# Editing a minibinder against the xylose operon regulatory protein

The target is the xylose operon regulatory protein from Bremerella alba.

Target sequence: MGAGQYLPPVGVVARRPTDFIAIEDELMRQALRFIDTNLHRSISVDDVAEALLISRRKLTTEFRKHLNRTVASEIQRLRIERVRRELLGTELTVKEIALSSGFVSLRTLNDAFSRVMNCTPREYRNATLGDRRDAQ

Starting binder: MLSKFSLEYLKNNQPVDSSFLDSLIENASEDEDEETIAEAEQFFFTHLKGALEPGEIVVIEDEEGNVLYEGPASEIKTPEDFLKVLRKVKKKVQ

In silico complex, binder last:
Amino acid sequence: MGAGQYLPPVGVVARRPTDFIAIEDELMRQALRFIDTNLHRSISVDDVAEALLISRRKLTTEFRKHLNRTVASEIQRLRIERVRRELLGTELTVKEIALSSGFVSLRTLNDAFSRVMNCTPREYRNATLGDRRDAQ
Amino acid sequence: MLSKFSLEYLKNNQPVDSSFLDSLIENASEDEDEETIAEAEQFFFTHLKGALEPGEIVVIEDEEGNVLYEGPASEIKTPEDFLKVLRKVKKKVQ
């Protein structure tokens, strides 16, 4: 691996508190990077373990130890966080965001997002962007 | 050949990742660990909830085409319902 083009930090990492995890554990760093680069598609816990050449049990144990979460819940948490970022940082439709974030449809995103955020993606975008003017 | 199981909806032609389904079925049991439960929940909310229409029939088959589960989508309303289906499928293949 001789790609010297890795000059800036990957380093959009400063925008959210949850992006600042303890990355000194190499296994955890590799796992979280694999998840982040594959959120656009369906990935299982076994997919992550296989990519890291470790057992499912070892991976599960490390996630519980370092994050106090299951691997599956962290994958979904990160998927929803990507949606939040794209809702605020792009002009993409909610449907386009759903499909690029690994959801099979707009409706599945709406259901999953509402479960976590207690509002729909559209409501979230409107409340946040519409508030700029009113909150002056 | 890489996948042992498939899941189909009669009115929905969106592909379901068969290797993910394989993992869910293989890890299903009466005493599933927390990770397996969370993974089934993730699958449900990412691929099933909102995708299942009231008239659809859900079918799970093995690689030889044997039907391991067939039932109306209305029977799968929660992650718990889905877990029960996975357990039934697991019992048939054991």

All structures and binding changes here are computed, not measured.

## E35D+K49N

My prediction is that E35D+K49N greatly weakens binding. In the starting binder, E35 lies against target V45 and T60 and hydrogen-bonds to the backbone of V71 and A72, while binder K49 rests against target D111. Aspartate may be too short to reach that backbone, but the mutant has no reliable pose to inspect. The starting design remains the incumbent.

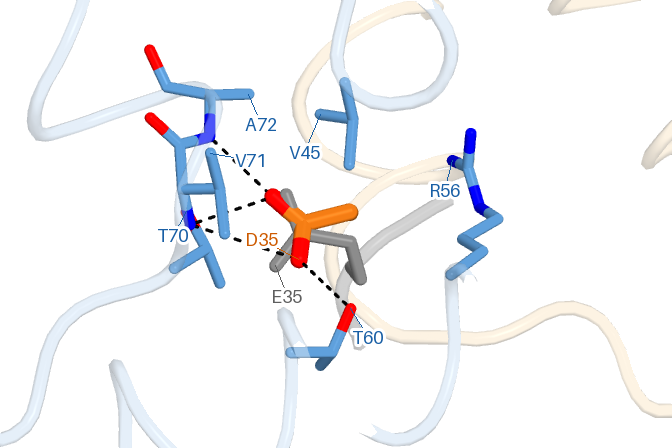
E35D near target V45, T60, V71 and A72, with the old side chain gray, the new one orange and target residues blue. Here and below, any dashes link polar atoms that lie close in one sampled model; the discussion ignores those that don't recur across predictions.

## F20Y+E35Q

After F20Y+E35Q, the binder is predicted to hold the target far more loosely than the incumbent does, and again no convincing pose emerges. Binder F20, which sits against target I43 and S44, gains a hydroxyl. Glutamine keeps the length of E35 but drops the charge, which may matter because backbone NH groups welcome a carboxylate. Neither edit is kept.

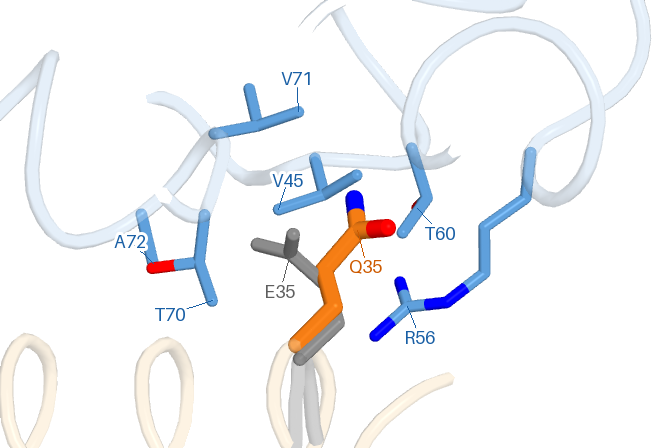
E35Q laid onto the earlier pose, beside target T70, V71 and A72.

## V16G+N27R

Introduced into the incumbent, V16G+N27R produces a predicted gain in binding. Binder position 16 has no lasting target contact either way. N27 only grazes target D46 and R56, whereas the longer arginine forms a salt bridge with D46 and lies along R56, despite their like charges. That bridge plausibly helps, though glycine could also relax the loop. Both edits carry forward.

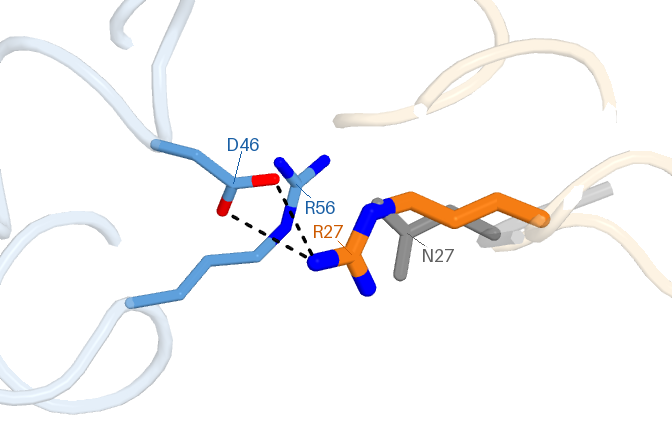
N27R beside target D46 and R56.

## F45E+K49S

I expect F45E+K49S to strengthen binding. On the binder's third helix, F45 leans on target R115, and the glutamate replacing it hydrogen-bonds to target Q76. In the following loop, S49 hydrogen-bonds to target D111 and R115, where lysine simply lay against D111. This polar patch seems to suit hydrogen-bonding partners, though I cannot divide the credit. The mutant becomes the incumbent.

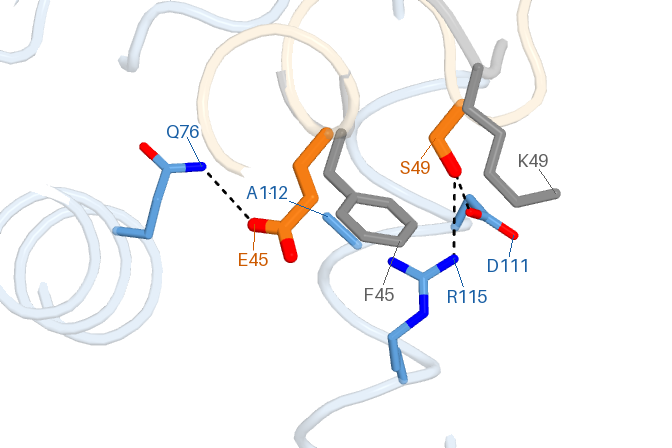
F45E+K49S with target Q76, D111, A112 and R115.

## D17A+Q42L+H47N

With D17A+Q42L+H47N, the modelled grip is tighter than the incumbent's. Binder Q42 hydrogen-bonds to the backbone of target I43; leucine gives that up but adds I75 to its contacts with target A72 and Q76, a sensible setting for a hydrophobic side chain. The edits at binder 17 and 47 each remove a hydrogen bond to target S42, while binder E45 gains a salt bridge to target R115. Better packing and that bridge may outweigh the lost bonds. All three edits are kept.

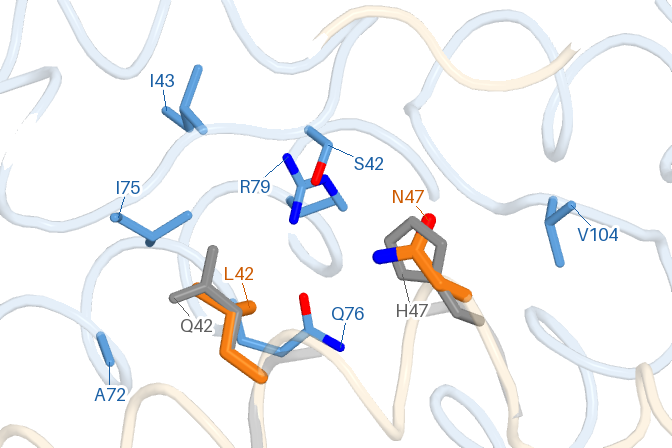
Q42L+H47N among target S42, I43, A72, I75, Q76 and V104.

## A38D+E39M+L42Y

A38D+E39M+L42Y brings a large computed loss in binding, with no trustworthy pose. Binder E39 normally hydrogen-bonds to the backbone of target V45 and forms a salt bridge with R56, and methionine can do neither. Aspartate also puts a charge where binder A38 meets target T70, and tyrosine may crowd the leucine's site. Any of these could be responsible, and the incumbent stays.

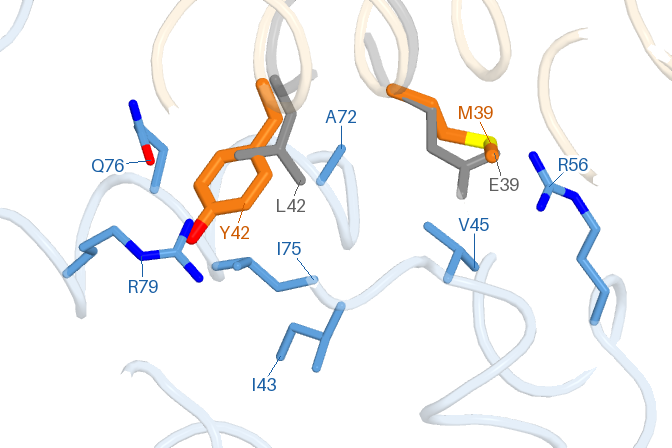
L42Y+E39M laid onto the earlier pose, near target V45, R56, A72, I75 and Q76.

## F20L+E35D+E53D

My prediction is that F20L+E35D+E53D sharply weakens binding. Binder D35 pairs with target R64 but loses glutamate's hydrogen bonds to the V71 and A72 backbone, consistent with insufficient reach. Binder L20 keeps target S44 but loses I43, while binder D53 preserves the salt bridge to target R107. The binder's P15, R27 and T36 also lose polar contacts. I suspect positions 35 and 20, and the mutant is dropped.

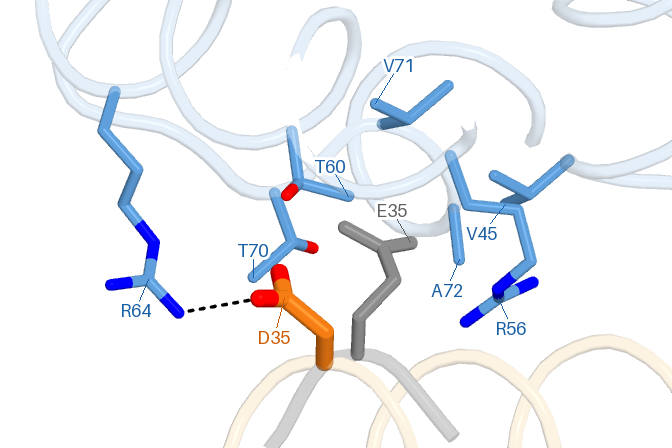
E35D among target T60, R64, V71 and A72.

## M1S+K11L

After M1S+K11L, the binder is expected to hold on about as tightly as the incumbent. Neither position, at the binder's N terminus and in its first helix, engages the target before or after. The hydrogen bond from binder S23 to target D46 disappears at no evident cost. The incumbent is retained.

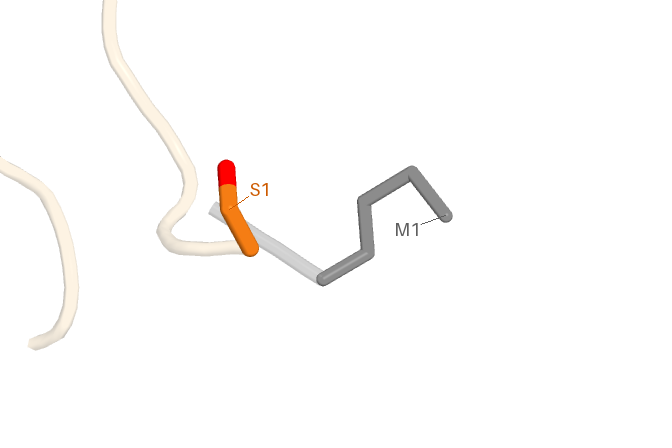
M1S, with the old binder laid onto the new pose and no target residue close enough to draw.

## L10R+Q14S

In the incumbent, L10R+Q14S produces no net change in predicted binding. Binder Q14, in a loop, hydrogen-bonds to the backbone of target G102 and touches V104. Serine bonds to the backbone of target S42 instead, and binder N47 also picks up S42, perhaps compensating. Binder position 10 stays clear of the target. Neither edit is adopted.

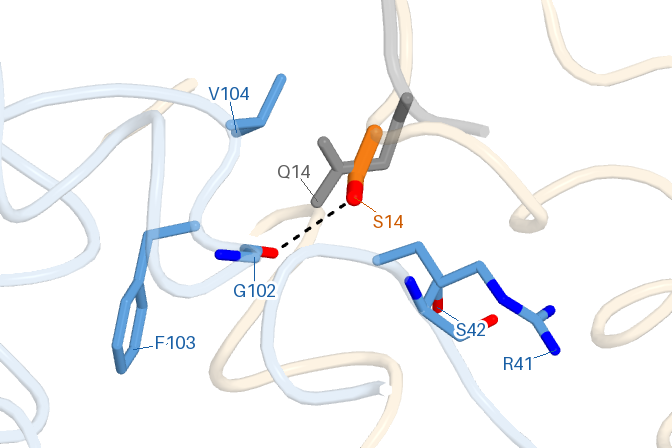
Q14S near target S42, G102 and V104.

## S6T+Q14S

I expect S6T+Q14S to leave binding essentially unchanged, so the incumbent stands. Binder position 6 is off the interface with either residue. This time S14 only brushes target S42 and V104, and binder N47 again bonds to S42. The glutamine's bond to target G102 looks dispensable.

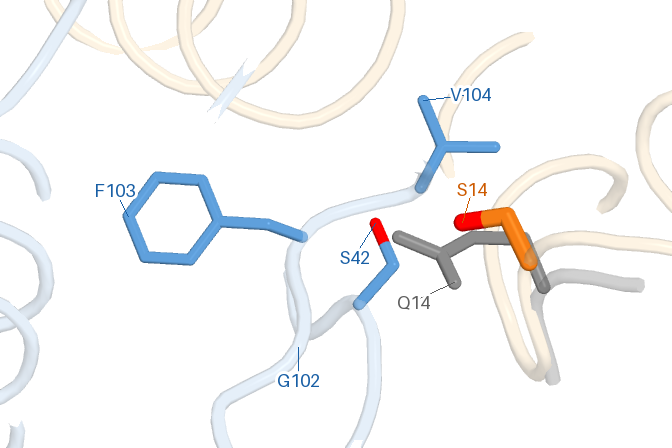
Q14S with target S42, G102, F103 and V104.

## Q14S+E53D

With Q14S+E53D, the modelled hold roughly matches the incumbent's. Binder S14 again makes only glancing contact, and binder D53 keeps the salt bridge to target R107. A loop acid facing a long, flexible arginine can apparently afford to be shorter. Nothing carries forward.

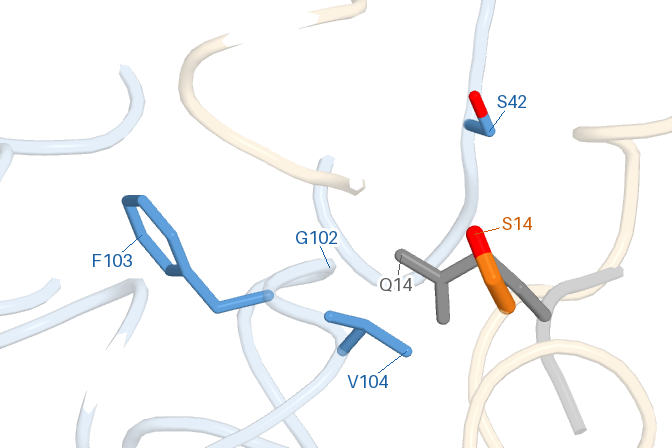
Q14S beside target S42, G102 and V104.

## E34V+S49N

E34V+S49N yields no net change in computed binding. Valine removes binder E34's salt bridge to target R64 and most of its contact with T70. Binder N49 keeps the backbone hydrogen bond to target T108 but loses serine's bond to D111. Neither lost bond seems essential, and tolerance of N49 here points toward E35D as the culprit in the first mutant. The incumbent stays.

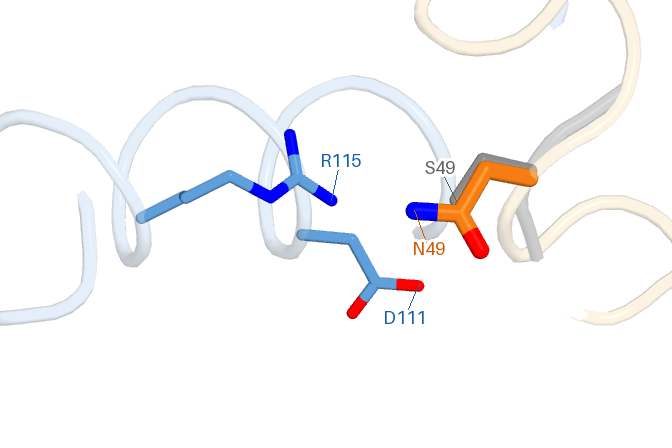
S49N near target D111 and R115.

## F20M+E39Q

My prediction is that F20M+E39Q weakens binding severely. Binder Q39 still lies against target V45 and A72, but the hydrogen bond to the V45 backbone and the salt bridge to R56 are gone, suggesting that glutamate's charge matters beyond its shape. Binder M20 only skims target I43 and S44, where the flat ring sat snugly. The two effects cannot be separated, and both edits are discarded.

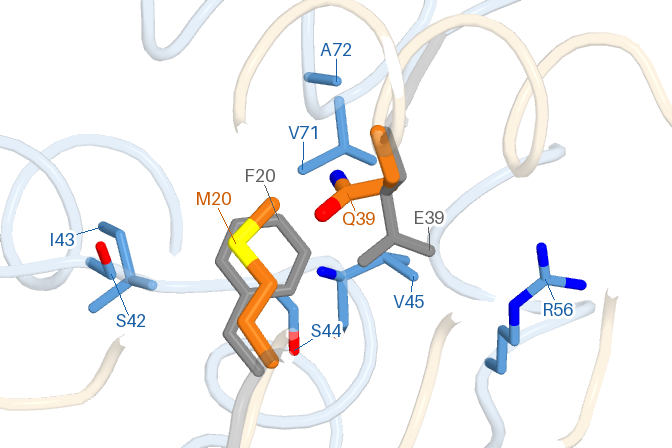
E39Q+F20M with target I43, S44, V45, R56 and A72.

## E34L+E45K

After E34L+E45K, the predicted hold is much looser than the incumbent's, and the mutant is set aside. Binder L34 loses the salt bridge to target R64, but so did valine without apparent harm. That makes binder K45 the likelier cause: it gives up the hydrogen bond to target Q76 and the salt bridge to R115, and brings a positive charge near that arginine.

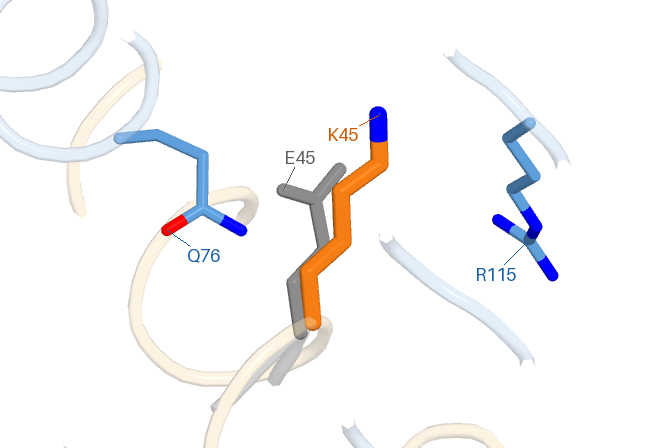
E45K beside target Q76 and R115.

## L10R+Q14S+R87K

Introduced into the incumbent, L10R+Q14S+R87K makes no net difference to predicted binding. Binder R10 now approaches the like-charged target R107, while binder S14 takes over the bond to the target G102 backbone. Serine's shifting partners across these mutants suggest a loosely held loop. Position 87, on the binder's fourth helix, stays away from the target. The incumbent remains.

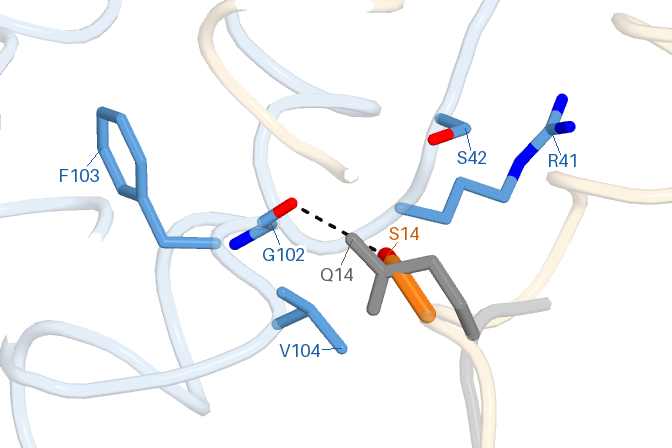
Q14S near target R41, S42, G102 and V104.

## R27N+A38I

I expect R27N+A38I to leave binding about where it is. The restored binder N27 hydrogen-bonds to target D46 in place of the salt bridge, and binder I38 contacts target A72 and S73 where alanine met T70. Either the edits offset each other, or the arginine matters less than it first appeared. Neither is kept.

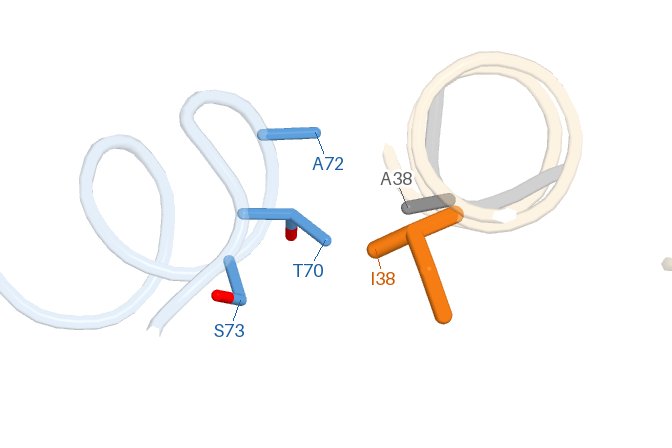
A38I with target T70, A72 and S73.

## The resulting design

The best design overall is the incumbent, carrying V16G+D17A+N27R+Q42L+F45E+H47N+K49S. It is predicted to bind far better than the starting design, with a confidently modelled interface.

Final binder: MLSKFSLEYLKNNQPGASSFLDSLIERASEDEDEETIAEAELFFETNLSGALEPGEIVVIEDEEGNVLYEGPASEIKTPEDFLKVLRKVKKKVQ

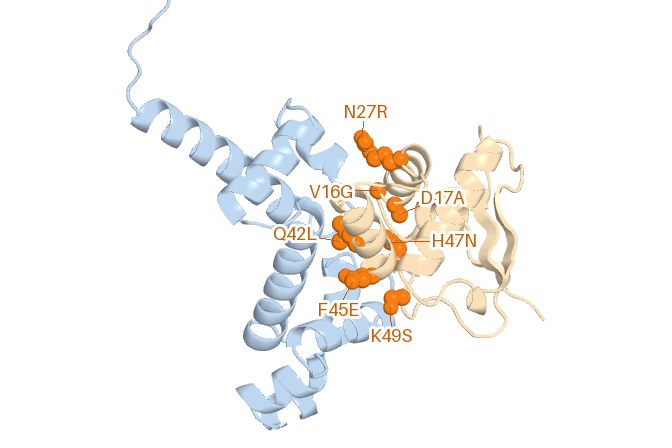
The final complex, with the target pale blue, the binder pale orange and side chains that differ from the start as orange spheres.

## What this target wants

The predictions favor an acidic third helix on the binder, with glutamate at 35 reaching the backbone of target V71 and A72, at 39 engaging target V45 and R56, and at 45 meeting target Q76 and R115. They also favor hydrophobic contact from binder L42 against target A72, I75 and Q76, and from binder F20 against target I43 and S44. A polar partner for target D46 at binder 27, a small polar residue at 49 and either acid at 53 fit well, while binder positions 14 and 34 appear forgiving.

Avoid shortening or neutralizing binder E35, neutralizing E39, making position 45 positive, or replacing F20. Each accompanies a large predicted loss, though always alongside other edits, so the individual assignments remain inferences.